# A helical minibinder against a KaiC domain-containing protein

This site on a KaiC domain-containing protein from the DPANN group posed a problem of mixed chemistry. Exposed aromatic and aliphatic side chains lay among charged ones, so a binder had to cover nonpolar surface without stranding charges away from water. All structures and outcomes described here came from computation, and none was measured at the bench.

Target sequence: MRKIKTGIPGLDEIFKGGINSGTSFLLTGPPGTGKTIFAIQFIHAGAMLGEAGLYITSEEEPTDIREIASSIGLGLEKFEKKGLVSIIRQSISDKKLVSIATPLRLIKENKIKRVALDSLTLFEYMHVAGEMDYRKEVLDFVIRMKETKVTLLTTSEKSIIDIDQFHYDPEDFLFDGLIILTKVRKSSTFERCLNVVKMRGQEHLIDIYPFSISKGSGIEVHTKQLPFSLIDKDAKEERFTK

Starting minibinder: GREELLRRLDRARDFLENGPLTPEQRRLAPYFRDFADFSRRIHRLLSERQLERHVASSERIAREKFGYQ

Co-folded model of the target and the binder:
Amino acid sequence: MRKIKTGIPGLDEIFKGGINSGTSFLLTGPPGTGKTIFAIQFIHAGAMLGEAGLYITSEEEPTDIREIASSIGLGLEKFEKKGLVSIIRQSISDKKLVSIATPLRLIKENKIKRVALDSLTLFEYMHVAGEMDYRKEVLDFVIRMKETKVTLLTTSEKSIIDIDQFHYDPEDFLFDGLIILTKVRKSSTFERCLNVVKMRGQEHLIDIYPFSISKGSGIEVHTKQLPFSLIDKDAKEERFTK
Amino acid sequence: GREELLRRLDRARDFLENGPLTPEQRRLAPYFRDFADFSRRIHRLLSERQLERHVASSERIAREKFGYQ
Repeated sequence: MRKIKTGIPGLDEIFKGGINSGTSFLLTGPPGTGKTIFAIQFIHAGAMLGEAGLYITSEEEPTDIREIASSIGLGLEKFEKKGLVSIIRQSISDKKLVSIATPLRLIKENKIKRVALDSLTLFEYMHVAGEMDYRKEVLDFVIRMKETKVTLLTTSEKSIIDIDQFHYDPEDFLFDGLIILTKVRKSSTFERCLNVVKMRGQEHLIDIYPFSISKGSGIEVHTKQLPFSLIDKDAKEERFTK
Repeated sequence: GREELLRRLDRARDFLENGPLTPEQRRLAPYFRDFADFSRRIHRLLSERQLERHVASSERIAREKFGYQ
């Protein structure tokens, strides 16, 4: 099983050398936790290694994605000119269907190895007053992508929650992997945390890790640190149980 | 109580592994088992209310998609 580098500093350590090629994984969390930046880094890292990537945006315009990438020093335009990055916008059709014909064509024609879907809300619009099975549609999408052998990252948005109140839903588990980003306010600051909940077919570290987002470099996971909220919770729990 | 919630979870999870599933259901079942397995592993970190929500979700999916009674 070939492992690929995610391009997120620290994260490949959590996965003990990277993720298995052809894996699907979901990156979920509240607004402002860095999901789009993560997806850009994933695609950019592939391009740096000569692996063609496809970025599918459902909410943002492709120009907005390019601007975000440029703002963190991970510009995509030079790789688009080389055919190593493709950015498309996908929206629901008038027939309330998500067509993957264009993504599948691009995957074949450009020999795409990495796909990022930002975000899963694309499928939410399919639930316009009907008997549509959202979970089945998501799983069918994931299976179709796995048949192409691409490594698939999909993002999704959850309500504003802190780490103590995170709600897990069954649809979060329809991917091979699940990564959770949180942002917890603590006093006058906040702390961003990352947790790998599962990754089928490979070992991973199970702790909750702080991460930072830096102008010029993007996300970095700090595998040698404990988050502030975890430290406070452990102290309170210890006092209570003693 | 928590013990009964875990027994309900284990029964739903067992059905997803060992029940009389169609080939398509058998292909889908592991993904929903992952949620139940995760819930079992972390149940002590969940309040009883949160655990009940996980158990109810697992049972609902098993009934609606897989024919569990």

The binder had 69 residues, so every residue numbered above 100 belongs to the target. Each design was made from the current lead and compared with it.

## The two ends of helix 2

The first design combined I42H/L45R. Binder Ile42 had rested on target Tyr168, while Leu45 had no consistent partner. Predicted affinity rose, and the pair entered the current lead. His42 made no steady contact, Arg45 reached Asp234, and binder Phe32 gained Leu139, although Asp34 and His54 lost some packing. This design alone could not apportion the credit.

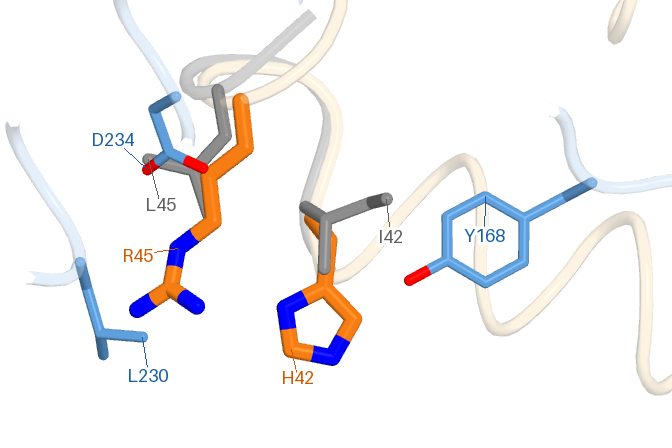
I42H/L45R, with old side chains in gray, new ones in orange, and target Tyr168, Leu230 and Asp234 in blue. Here and below, any dashes link polar atoms that lie close in one sampled model; only those that persist from model to model count as bonds in the text.

Near the other end of the helix, L28M replaced a leucine that only grazed target Leu139 and Ile143. The substitution was predicted to be beneficial and was kept. Met28 settled against Leu139, probably because its longer, flexible side chain could reach surface that the branched leucine could not.

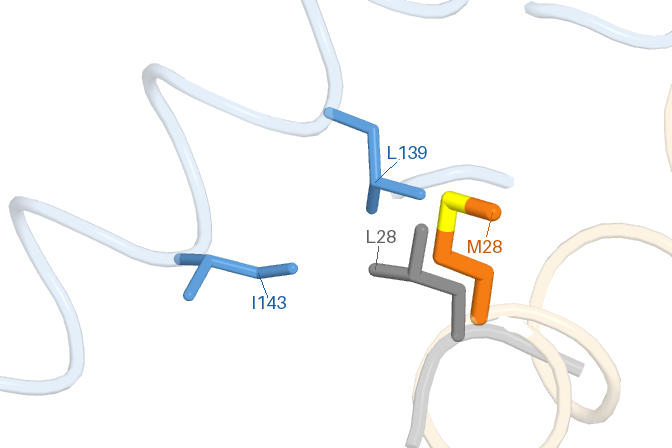
L28M beside target Leu139 and Ile143.

## Around target Pro170 and Phe173

I61T altered a helix 3 isoleucine that lay against target Met132 and Pro170. Predicted binding was weaker, so Ile61 stayed. Threonine kept Met132 and hydrogen-bonded to Arg135 but lost Pro170, suggesting that the polar contact did not repay the missing nonpolar one.

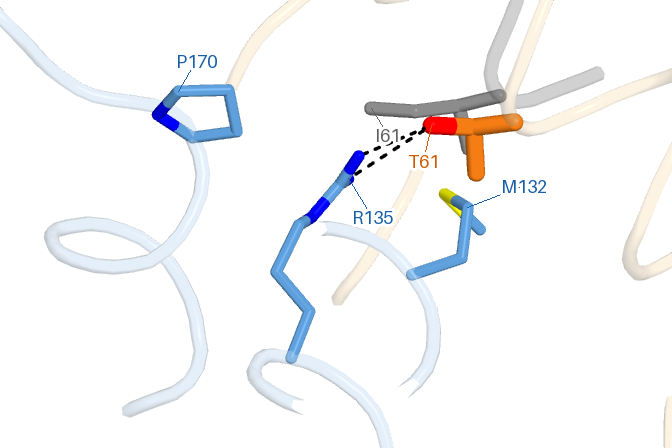
I61T with target Met132, Arg135 and Pro170.

In the middle of helix 2, F35L replaced a ring nestled among target Tyr168, Asp169, Pro170 and Phe173. Predicted affinity fell sharply, and Phe35 was retained. No reliable binding pose emerged. Leucine, though hydrophobic, presumably lacked the broad, flat face needed to span this patch.

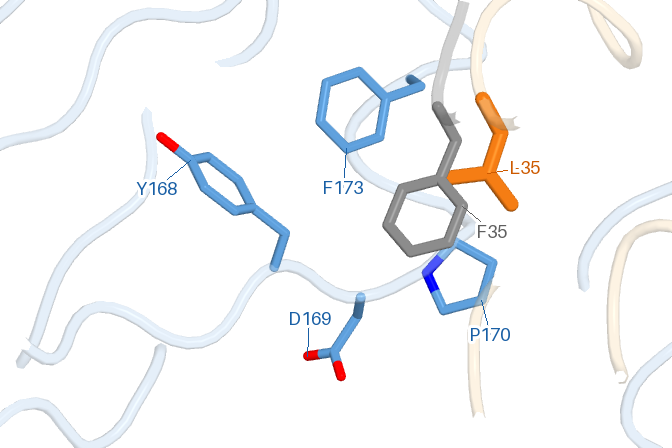
F35L with target Tyr168, Asp169, Pro170 and Phe173.

D34L/R53I exchanged charged residues for aliphatic ones. Binder Asp34 had touched Phe173 and formed salt bridges with Lys198 and Arg200. Arg53, on helix 3, had paired with Asp169 and hydrogen-bonded to His167 and the Tyr168 backbone. The combination was predicted to be strongly deleterious and was dropped. The binder could not be placed with confidence, plausibly because target charges had lost their partners, but neither substitution could be blamed individually.

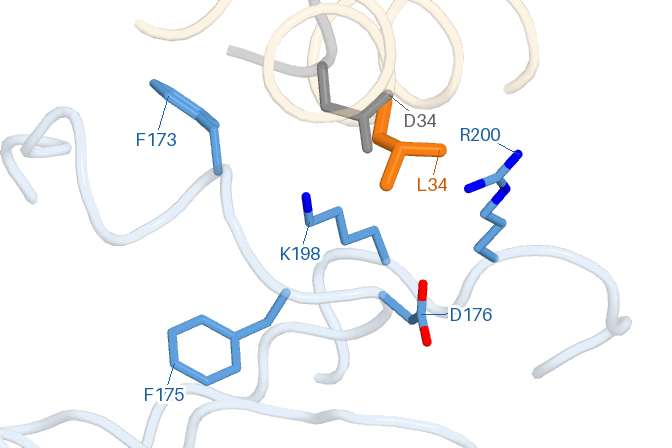
D34L, from D34L/R53I, near target Phe173, Lys198 and Arg200.

## Flanks of the central patch

Before F32S/Q50E, binder Phe32 had lain against Arg135, Leu139 and Leu174, and Gln50 on helix 3 had brushed Gln165 and Phe166. Predicted affinity fell, and neither substitution was kept. Ser32 hydrogen-bonded to Arg135 and Glu50 skimmed His167, while binder Arg60 gained a salt bridge to Glu131 and Ile61 met Arg135. Uncovering the target leucines was a plausible cost, though the added negative charge may also have mattered.

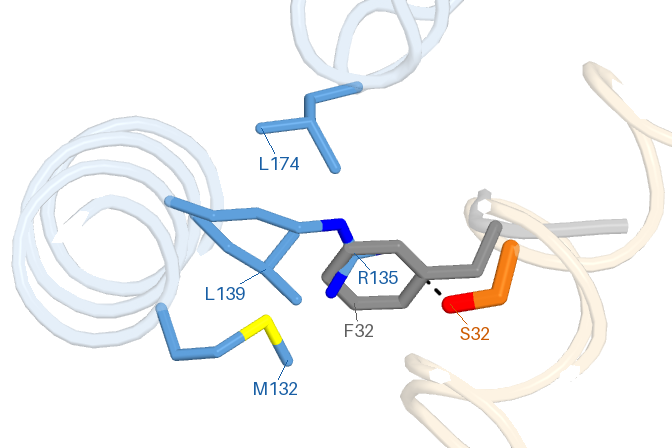
F32S, from F32S/Q50E, with target Arg135, Leu139 and Leu174.

R45Q changed an arginine that, in the current lead, made only glancing contact with target Asp164. The substitution was predicted to be neutral, and Arg45 remained. Glutamine touched Gln165 just as lightly, consistent with a peripheral position where charge mattered little.

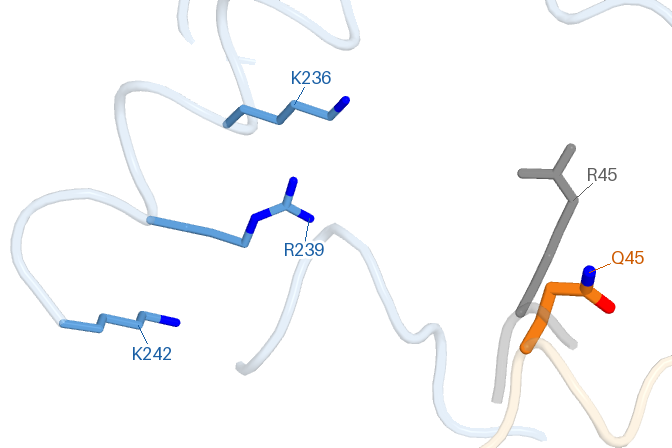
R45Q with target Lys236, Arg239 and Lys242.

## Helix 2 along target Tyr168 and Lys198

F38Y added a hydroxyl to a binder ring seated against Tyr168, Phe173 and Val197. This was predicted to be deleterious, leaving the current lead unchanged. Tyr38 kept those partners and hydrogen-bonded to Tyr168, but binder Arg53 lost its packing against His167. The new bond may not have covered the cost of desolvating and accommodating the hydroxyl.

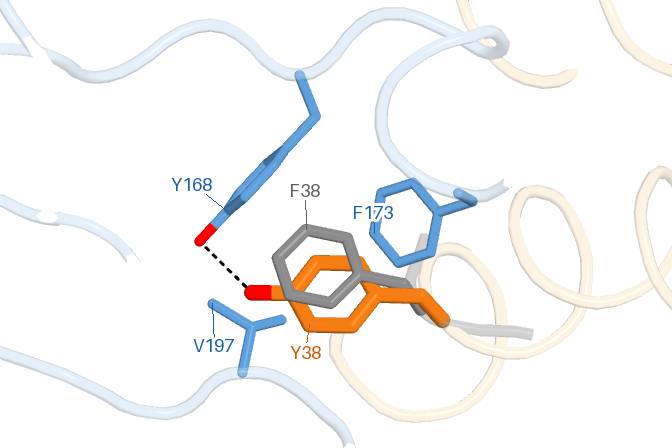
F38Y among target Tyr168, Phe173 and Val197.

F38E put a carboxylate in place of the same ring. Predicted binding was far weaker, and Phe38 stayed. The binder adopted a different pose, with Glu38 against Lys198 and hydrogen-bonded to His204. Together, the tyrosine and glutamate results suggested that the original patch preferred a wholly nonpolar side chain.

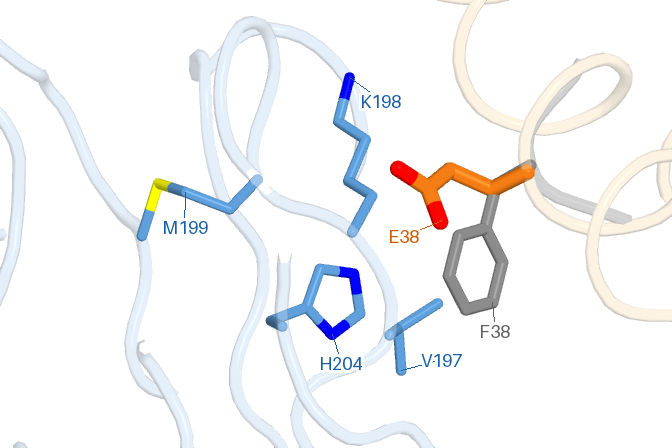
F38E, with the old binder laid onto the new pose, near target Val197, Lys198 and His204.

D34L/K65Q changed both the aspartate that bridged to target Lys198 and Arg200 and a helix 3 lysine that leaned on Met132. Predicted affinity fell steeply, and the pair was discarded. No dependable pose was found. D34L had now appeared in two such designs, which cast suspicion on it without isolating it.

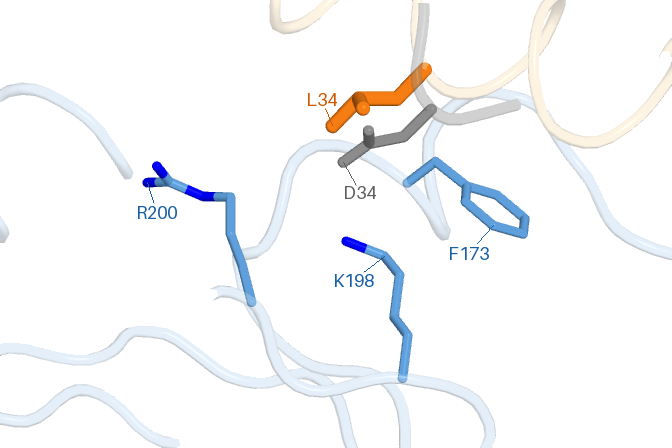
D34L, from D34L/K65Q, with target Phe173, Lys198 and Arg200.

H42I restored the starting residue where histidine had no lasting target contact. The reversion was predicted to be deleterious, so His42 was kept. Isoleucine regained Tyr168, and the contacts therefore did not explain the result. Alongside the neutral R45Q, it suggested that His42 had contributed to the first design's gain.

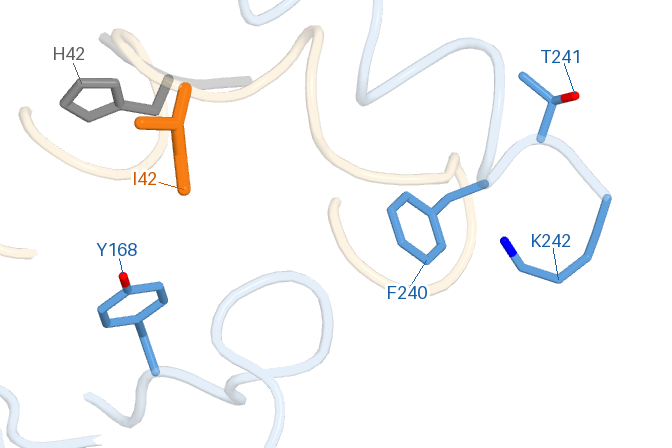
H42I with target Tyr168, Phe240, Thr241 and Lys242.

## The two ends of helix 3

K65L replaced the binder lysine resting on target Met132. Predicted binding was stronger, and this design became the current lead. Leu65 held the same partner, while binder Arg60 gained packing against Met132 and a salt bridge to Glu131. A compact, uncharged side chain probably suited the methionine better and may have let Arg60 settle nearby.

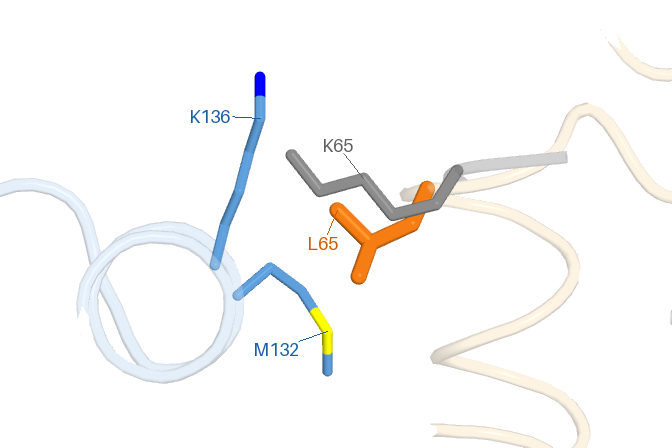
K65L beside target Met132 and Lys136.

Q50T shortened a glutamine that now hydrogen-bonded to target Gln165. Predicted affinity rose, and Thr50 was carried forward. It had no persistent target partner, so the contacts offered no explanation for the gain.

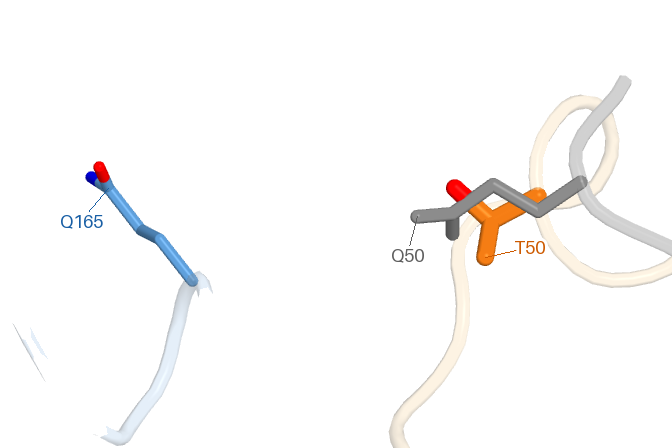
Q50T near target Gln165.

## Near the target's basic side chains

D34S placed a small, neutral hydroxyl group where aspartate had touched target Phe173 and paired with Lys198 and Arg200. A large fall in predicted affinity followed, and Asp34 stayed. The pose shifted, with serine hydrogen-bonding to Lys198 and lying against Arg200. This single substitution implied that polarity could not replace negative charge, in agreement with both D34L designs.

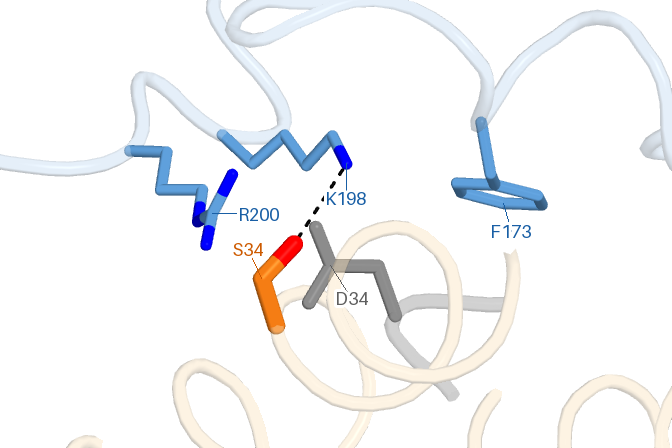
D34S with target Phe173, Lys198 and Arg200.

L65W enlarged a leucine that by then contacted target Met132 and Lys136. The substitution was predicted to be deleterious and was not adopted. Trp65 kept both partners, and binder Glu24 gained a salt bridge to Lys136. However, Arg60 and Glu64 lost Met132, and Phe32 lost Leu139, so the bulky indole probably disturbed the surrounding fit.

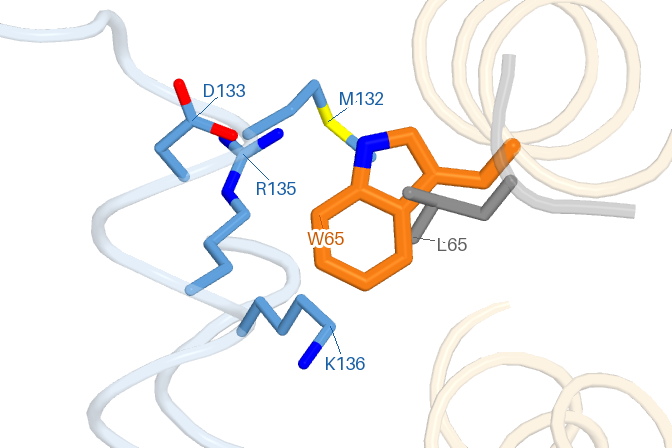
L65W with target Met132, Asp133, Arg135 and Lys136.

On helix 2, D37Y replaced an aspartate with no regular target partner. Predicted binding was weaker, and Asp37 remained. Tyrosine found no steady partner either. Binder Glu24 paired with Lys136, while Arg60 lost its bridge to Glu131 and Leu65 lost Lys136. The effect appeared indirect, and its cause was unclear.

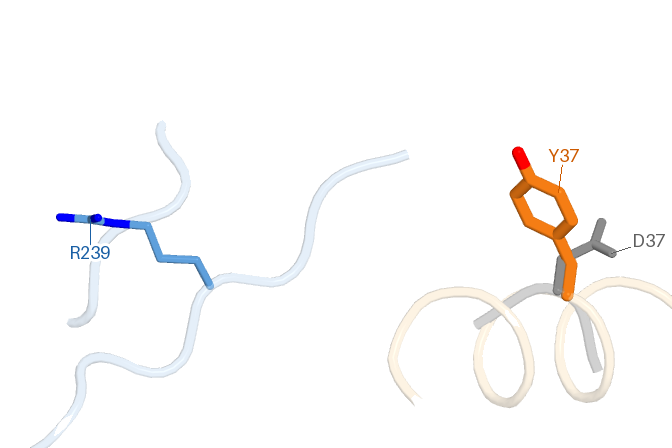
D37Y near target Arg239.

## The whole interface

The best design carried L28M/I42H/L45R/Q50T/K65L. Its predicted binding was far stronger than that of the starting design, and its interface was modelled with confidence.

Final sequence: GREELLRRLDRARDFLENGPLTPEQRRMAPYFRDFADFSRRHHRRLSERTLERHVASSERIARELFGYQ

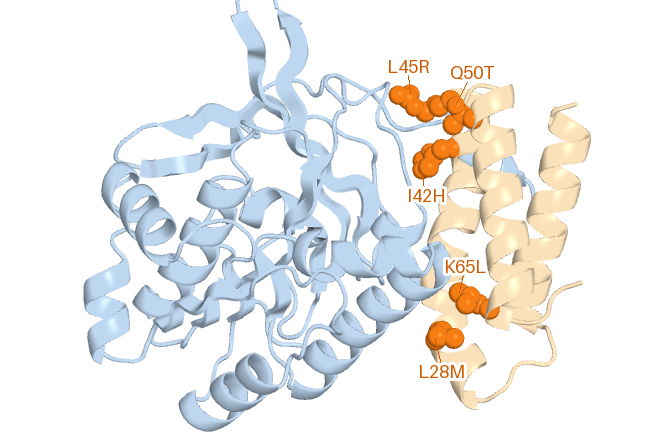
The final complex, with the target in pale blue, the binder in pale orange, and side chains that differ from the start as orange spheres.

The predictions favored a nonpolar face on helix 2, with phenylalanines at binder positions 35 and 38 covering the target patch around Tyr168 and Phe173. Met28, Tyr31 and Phe32 extended that face over Leu139 and Leu174, although Tyr31 was never varied and Phe32 never alone. Position 34 called for a negative charge opposite Lys198 and Arg200. Arg53 complemented Asp169, but its contribution was not isolated.

On helix 3, the predictions preferred medium-sized aliphatic residues, Ile61 and Leu65, around target Met132. They also favored His42 and Thr50, for reasons the contacts did not reveal. They disfavored shrinking Phe35, neutralizing Asp34, adding polarity at 38 or 61, and placing large aromatics at 37 or 65. In these designs, a new hydrogen bond never made up for lost nonpolar packing or lost charge pairing.